Researcher: The target is the acetolactate synthase small subunit from Terrilactibacillus.

Target sequence: MKKVVQLLTNNESSALSRILGVLSKRQCHVESLSVTSDVFNPDFSNVTLVTDLKREEEASLLIKQLDKLIDVVEVKDLTIKGGVARELALVKVASPSDIRSEVISLAEPFRASIINVSRDALTFQLTGKSEKIDAFIELVKPYGIKEVSRTGAVAFIRNDQEDSSAKECSLALN

Starting binder: GPKLKSGYFIDFKQISPKEAIELIYDAIKNKKEFTLVLKSKEDKSFLDFLARAIEKAYEEINSRQ

Predicted structure:
Amino acid sequence: MKKVVQLLTNNESSALSRILGVLSKRQCHVESLSVTSDVFNPDFSNVTLVTDLKREEEASLLIKQLDKLIDVVEVKDLTIKGGVARELALVKVASPSDIRSEVISLAEPFRASIINVSRDALTFQLTGKSEKIDAFIELVKPYGIKEVSRTGAVAFIRNDQEDSSAKECSLALN
Amino acid sequence: GPKLKSGYFIDFKQISPKEAIELIYDAIKNKKEFTLVLKSKEDKSFLDFLARAIEKAYEEINSRQ
């Protein structure tokens, strides 16, 4: 099962190497790891980990181990808490003129935008869940991927996983 | 294609490990954001390699202070 885990880490330490050490000892399959600055406190970084684990018990143990690391302030399993995760990707796909229409047609269901055209390639912009971006990349891979740039997942917890008392919804609805 | 100004996308399927480590070092040194995308068959031994390389980068950066 795919898990999205967010870690709040101290910028002044080698927290990242320790996180990777834990993942290695547990033999976790790591799909991606993104390091971004915390918007509210620049002394911290957000590390967003996408990993594939076999069971929920493995995820619980992984989270407990990560939470014990000295430089890790907080660990959240965004998959369990119903987190909202999105990322942006730029994907440059080989697209010589004789197959260009085919490549464009494949991109339409993903709502990918063409942001650059060259003689032999198209650059697509798309946003969405990491699974959507992964699916697009796998679909166009046979044509040849020249470049990929992904921001990594940005994520936070949905309000419906917290006892918020509907603080931002003063409306009678939902 | 355009490269995001504040960070790096580091896909180990497309960039050599040496080149990738240089980008990671630059990102750590200059406090840039980055994303690592790993090969599906690069599990424990590769994670150990990455962990050591990143630790050495922090040691080198901190020793210059």

Modeller: Every structure and every effect on binding here is predicted by computer, not measured.

Researcher: What happens in the first trial, P2G/I54L?

Modeller: The variant is a poorer predicted binder than the starting design, which remains the baseline. Binder position 2, in a loop, has no lasting target contact as either residue. I54, in the binder's second helix, rests against target L16 and S17, and leucine reaches L20 as well. That added contact doesn't explain the loss; leucine's different branching or glycine's flexibility might.

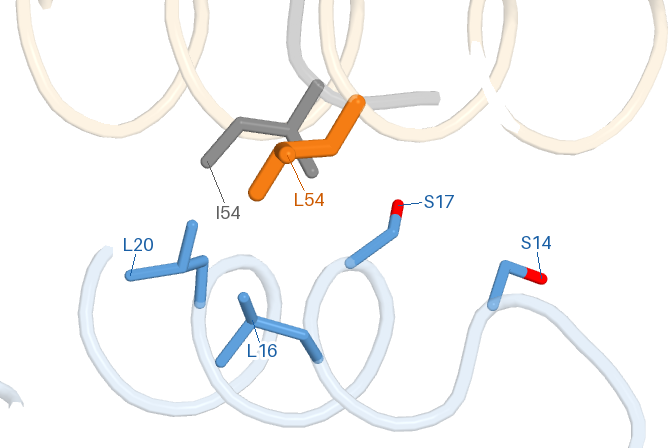
I54L beside target S14, L16, S17 and L20, with the old side chain gray, the new one orange and target residues blue. Dashes in these pictures mark polar contacts in a single prediction; the discussion ignores those that don't recur across predictions.

Researcher: And F9H/L38A/D48N?

Modeller: That is predicted to diminish binding sharply, leaving no reliable placement for the binder. In the baseline, F9 on the first strand lies against target S149 and R150, loop residue L38 covers target V30, and D48 in the second helix hydrogen-bonds to target S24. Histidine and alanine offer less hydrophobic surface and asparagine removes a charge, but their effects can't be separated.

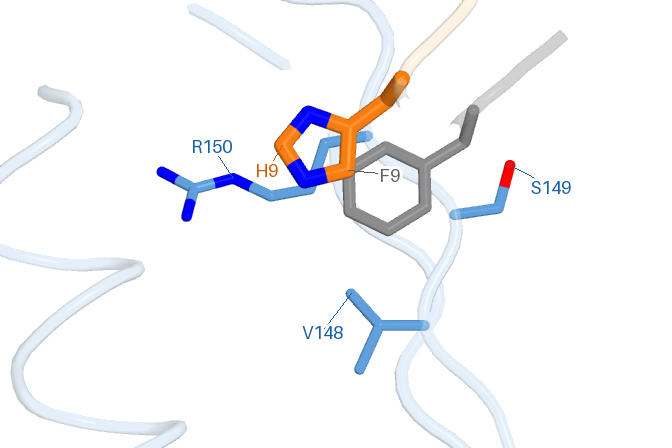
F9H near target V148, S149 and R150, with the variant overlaid on the baseline's pose.

Researcher: What about E33K/D48A/Y58H?

Modeller: It is a much poorer predicted binder, again with an uncertain position. The binder's loop residue E33 touches target T36 and hydrogen-bonds to the backbone of S37, an acceptor role lysine's side chain couldn't fill. Alanine can't make D48's bond to target S24, and histidine is smaller than Y58, which meets target S13 and S14 from the second helix. Any of these could contribute.

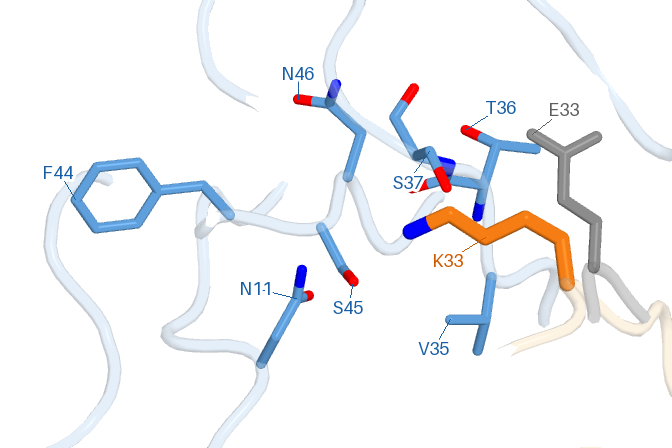
E33K near target V35, T36 and S37, with the variant superimposed on the baseline's pose.

Researcher: How does F9Y/E33P fare?

Modeller: The pair is predicted to boost binding and becomes the baseline. Tyrosine keeps an aromatic ring against target R150 and touches T151 in place of S149. Proline still meets target T36 but gives up the bond to S37, while binder A51 loses contact with target L20. A better-seated ring or a stiffer loop may outweigh those losses.

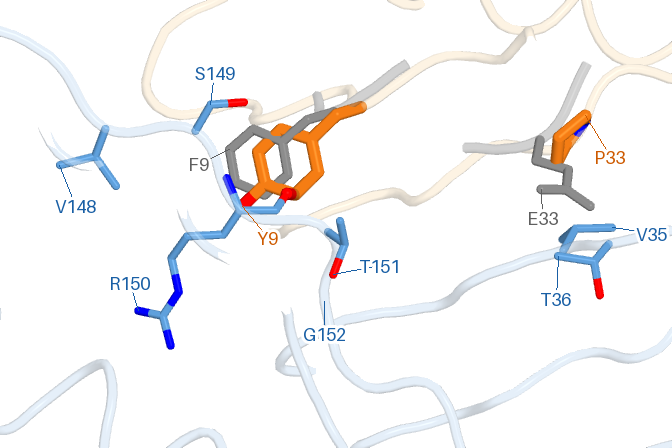
F9Y and E33P with target V35, T36, S149, R150 and T151.

Researcher: From there, what does F34Y/L47F/D48E do?

Modeller: It yields a poorer predicted binder. On the binder's second strand, Y34 keeps F34's contacts with target L16 and V35, and in the second helix F47 keeps L47's with target L23, S24 and V30. The longer E48 loses the hydrogen bond and only grazes target S24. Although binder L50 and A51 gain contact with target L20, that lost bond or a hydroxyl in hydrophobic surroundings may cost more.

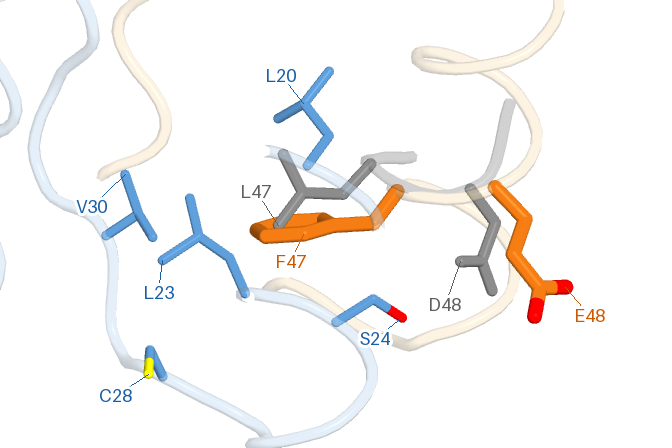
L47F and D48E with target L20, L23, S24 and V30.

Researcher: And Y9Q/D48S/A51Q?

Modeller: Predicted binding is greatly diminished. Q9 touches target S149 and R150 and bonds to the latter's backbone, while S48 preserves the bond to target S24. In the second helix, A51 simply touches target S17, whereas glutamine hydrogen-bonds to it and extends to L20 and G21. These richer contacts don't account for the result. Perhaps losing the ring matters, or burying polar groups costs more than their bonds repay.

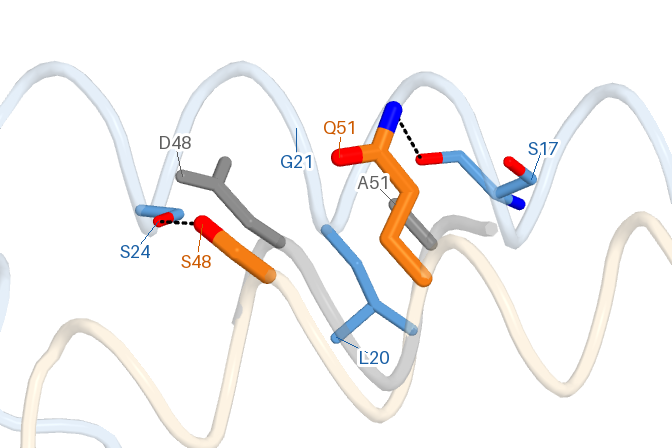
A51Q and D48S with target S17, L20, G21 and S24.

Researcher: What comes of L38E/I54A?

Modeller: A far poorer predicted binder, with no dependable docked structure. Glutamate replaces the leucine covering target V30 with a charge, and alanine removes most of the side chain facing target L16 and S17. Both plausibly strip away hydrophobic packing.

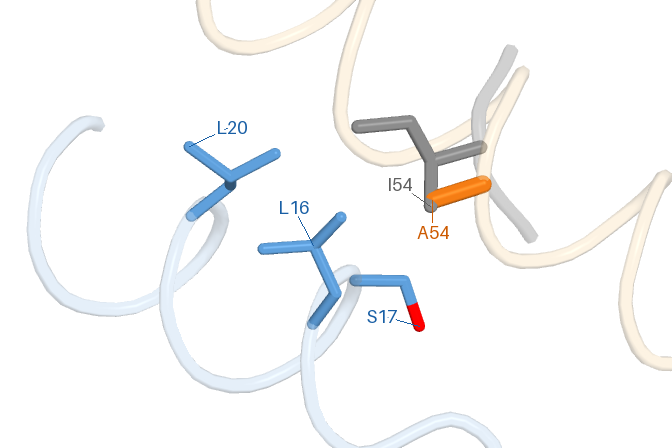
I54A beside target L16, S17 and L20.

Researcher: What about P17I/D48E/Y58E?

Modeller: Those edits are predicted to diminish binding. Position 17, in the binder's first helix, stays clear of the target. E58 keeps the contacts with target S13 and S14 and adds a hydrogen bond to S13, but lacks the ring. E48 again only brushes target S24, and binder L47 leaves target V30. New contacts from binder I28 to target S13 and binder K41 to target H29 apparently don't compensate.

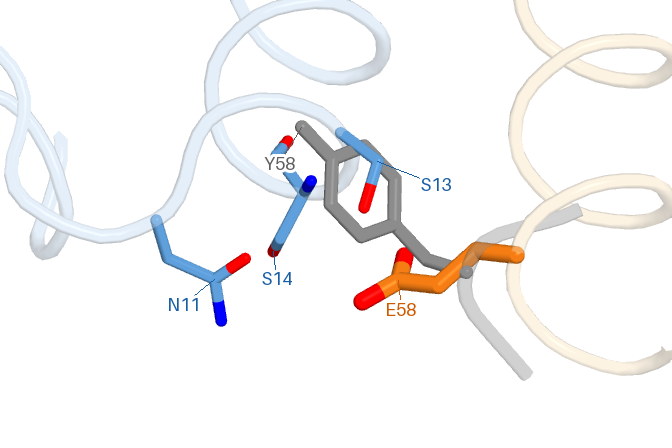
Y58E with target N11, S13 and S14.

Researcher: How about F34I/D43W/L47W?

Modeller: Binding is predicted to be greatly diminished, and the binder can't be placed with confidence. Isoleucine removes the ring that meets target L16 and V35, and tryptophan may be too bulky for L47's place against target L23, S24 and V30. The binder's loop residue D43 has no stable target contact to lose.

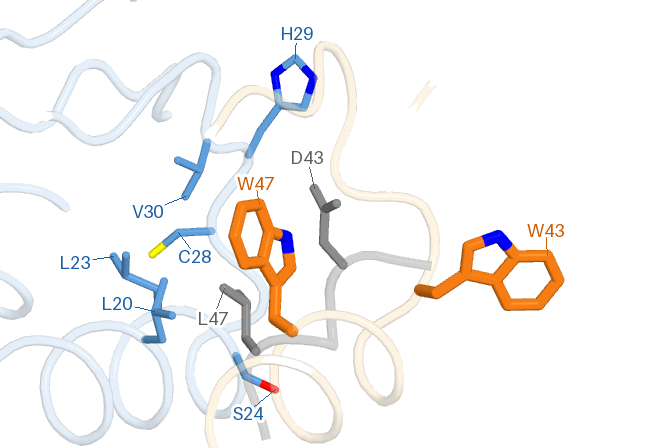
L47W and D43W near target L20, L23, S24, H29 and V30.

Researcher: And L36R/L38I/L47S?

Modeller: This is a much poorer predicted binder, without a trustworthy pose. L36, on the second strand, pairs with target L33 through backbone alone, so arginine might do harm by disturbing the strand or the binder's fold. Isoleucine changes the shape presented to target V30, and serine removes L47's hydrophobic bulk from the same patch.

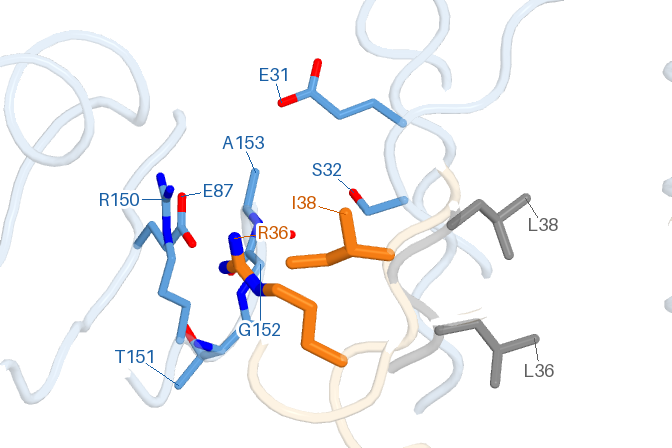
L36R and L38I near target E31, S32, E87 and T151, with the variant overlaid on the baseline's pose.

Researcher: What does I21L/P33D give?

Modeller: Predicted binding is essentially unchanged, so the baseline stays. Position 21, in the binder's first helix, makes no persistent target contact either way. D33 still touches target T36 and restores the bond to the S37 backbone, and binder L50 meets target L20. The regained bond may merely offset the loss of proline's rigidity.

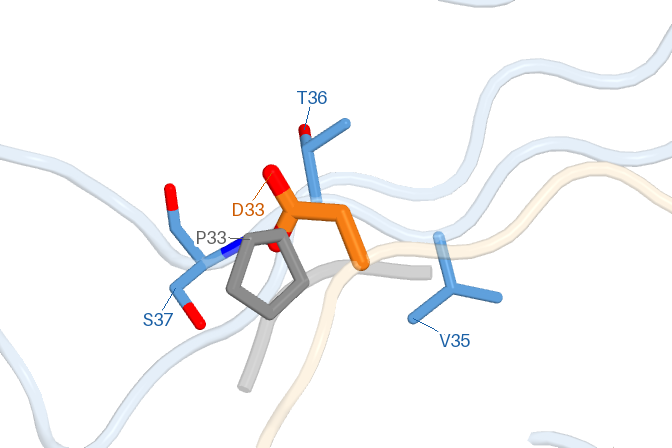
P33D with target V35, T36 and S37.

Researcher: And I21L/E42N/E55K?

Modeller: That makes a better predicted binder, and all three edits are carried forward. Binder loop residue E42 has no lasting target contact, but asparagine settles against target H29 and V30 and bonds to the V30 backbone. Binder K39 also meets target E31, though L47 leaves target V30. L21 remains out of contact, and K55, like E55, skims target S14 and S17 from the second helix. A short neutral amide may suit a spot near the acidic target E31, but N42 isn't tested alone.

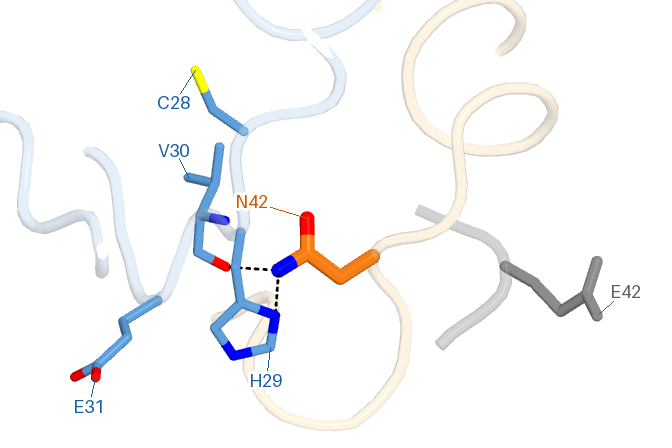
E42N with target C28, H29, V30 and E31, the old binder superimposed on the new pose.

Researcher: What follows from L38A/I54T/N62L?

Modeller: The set is predicted to diminish binding severely. A38 keeps its backbone bond to target E31 but no longer covers V30. T54 touches target L16 and S17 with a smaller, more polar side chain than isoleucine. Late in the second helix, L62 loses asparagine's bond to the target E12 backbone. Binder A51 also shifts from target S17 to L20, and K39 leaves target E31. Lost packing and lost hydrogen bonding could both matter.

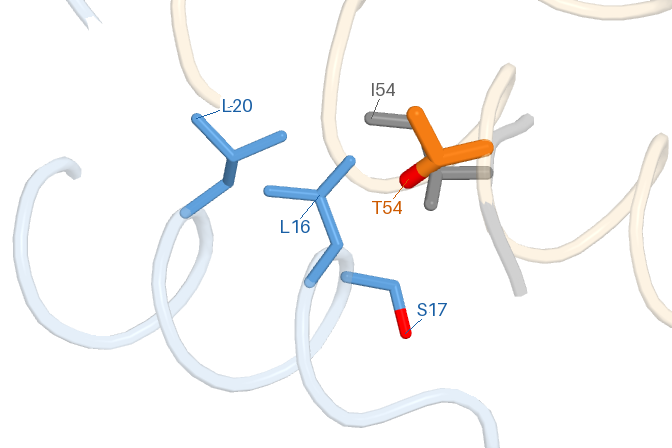
I54T beside target L16, S17 and L20.

Researcher: What about Q14N/P33D/V37N?

Modeller: The result is a better predicted binder and the new baseline. D33 adds the bond to the target S37 backbone while keeping contact with T36. In a binder loop, N14 just reaches target K141, where Q14 has no regular partner. On the second strand, V37 grazes target E31 and S32, and N37 grazes E31 and D134. Binder A51 loses a backbone bond to target S17. Since P33D made no difference alongside I21L earlier, the asparagines may help by suiting these charged surroundings, though their faint contacts settle little.

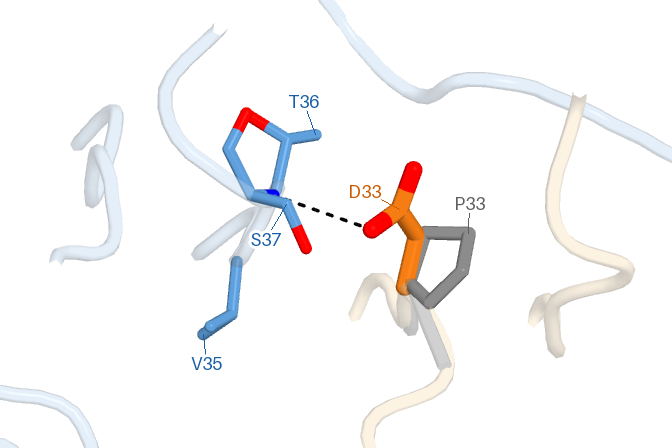
P33D alongside target V35, T36 and S37.

Researcher: How does T35M/L36W/D48W turn out?

Modeller: It is a far poorer predicted binder, with no well-defined placement. T35, on the second strand, hydrogen-bonds to target S34 and the T151 backbone and touches G152; methionine has no hydroxyl for such bonds. Tryptophan could crowd the paired strand at binder position 36, and at 48 it replaces a short partner for target S24 with a large ring system.

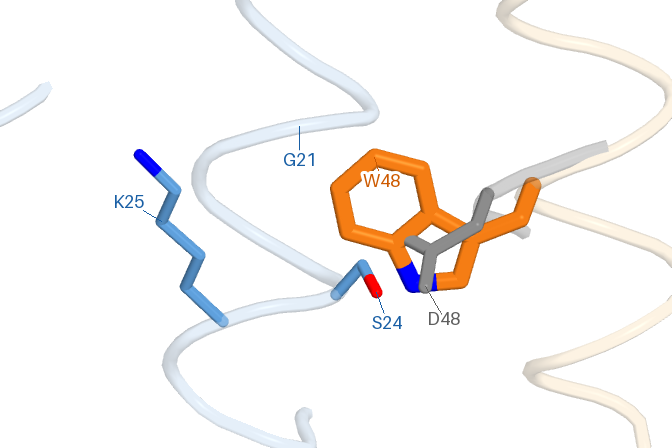
D48W near target G21, S24 and K25, with the variant overlaid on the baseline's pose.

Researcher: And Y9R/F34Y?

Modeller: Together they are predicted to diminish binding. R9 still touches target R150 but loses the hydrogen bond Y9 now makes to it, and brings like charges together. Y34 again keeps phenylalanine's contacts, possibly at the price of burying a hydroxyl. Binder T35 loses target G152 and N62 loses its bond to target E12, although A51 regains its bond to target S17.

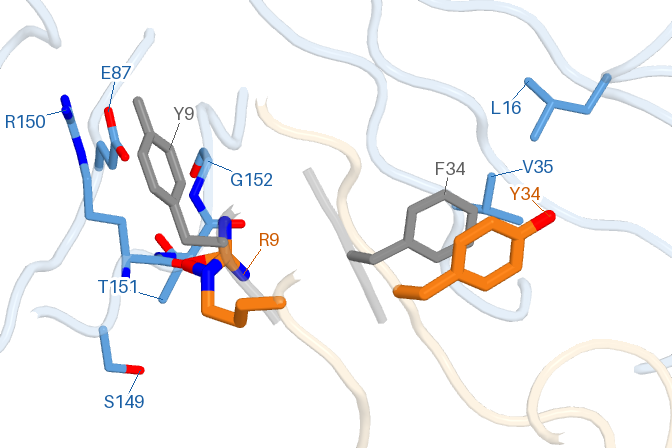
F34Y and Y9R with target L16, V35, S149, R150 and T151.

Researcher: What about F34I/L36D/K55N?

Modeller: Predicted binding is heavily diminished, and no convincing complex emerges. Isoleucine again takes the ring away from target L16 and V35. Aspartate, a weak strand former, puts a charge where the binder pairs with target L33. K55 only skims target S14 and S17, so the strand edits are the likelier causes.

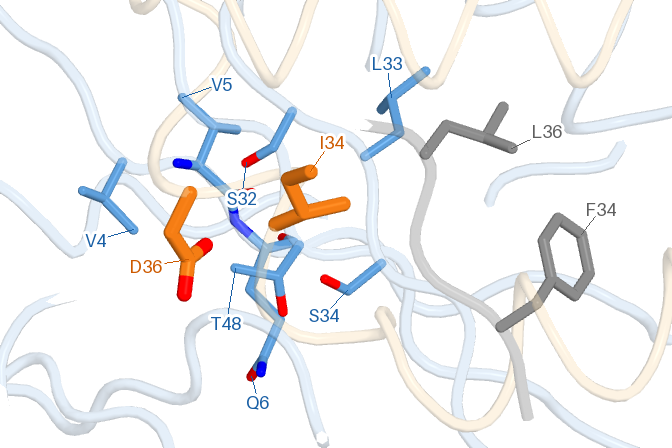
F34I and L36D near target S32, L33 and S34, with the variant superimposed on the baseline's pose.

Researcher: Where does that leave the design?

Modeller: The best design carries F9Y/Q14N/I21L/E33D/V37N/E42N/E55K relative to the start. It is a much better predicted binder, and its interface is modelled with confidence.

Final binder: GPKLKSGYYIDFKNISPKEALELIYDAIKNKKDFTLNLKSKNDKSFLDFLARAIKKAYEEINSRQ

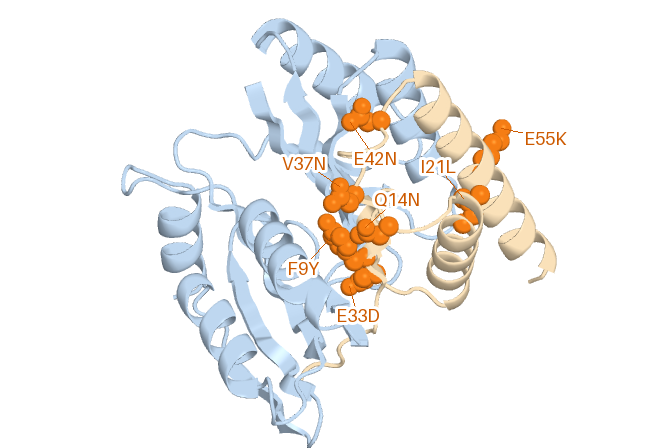
The final complex, with the target pale blue, the binder pale orange and side chains that differ from the start as orange spheres.

Researcher: So what does this target want from a binder?

Modeller: The predictions favor a strand and a helix working together. The backbones of binder F34, L36, L38 and K39 pair with target V35, L33 and E31. Hydrophobic side chains accompany that pairing: phenylalanine at 34 against target L16 and V35, leucine at 36, and leucine at 38 over target V30. T35 supplies a small hydroxyl-bearing partner for target S34 and T151.

Along the binder's helix, they favor aliphatic L47, L50 and I54 and a small A51 facing target L16, S17, L20 and S24, with short, polar D48 bonding to target S24. Y58 lies against target S13 and S14, and N62 bonds to target E12.

Around the edges, the favored design has Y9 at target R150, D33 at target S37 and N42 at target H29, though proline does about as well at 33. Binder K13 and K39 form salt bridges with target E138 and D134.

The predictions argue against shrinking, enlarging or charging the central hydrophobic residues, giving up the ring at binder position 9, or adding contacts for their own sake. Because every trial combines edits, these preferences are inferred from patterns, and no single edit's effect is established.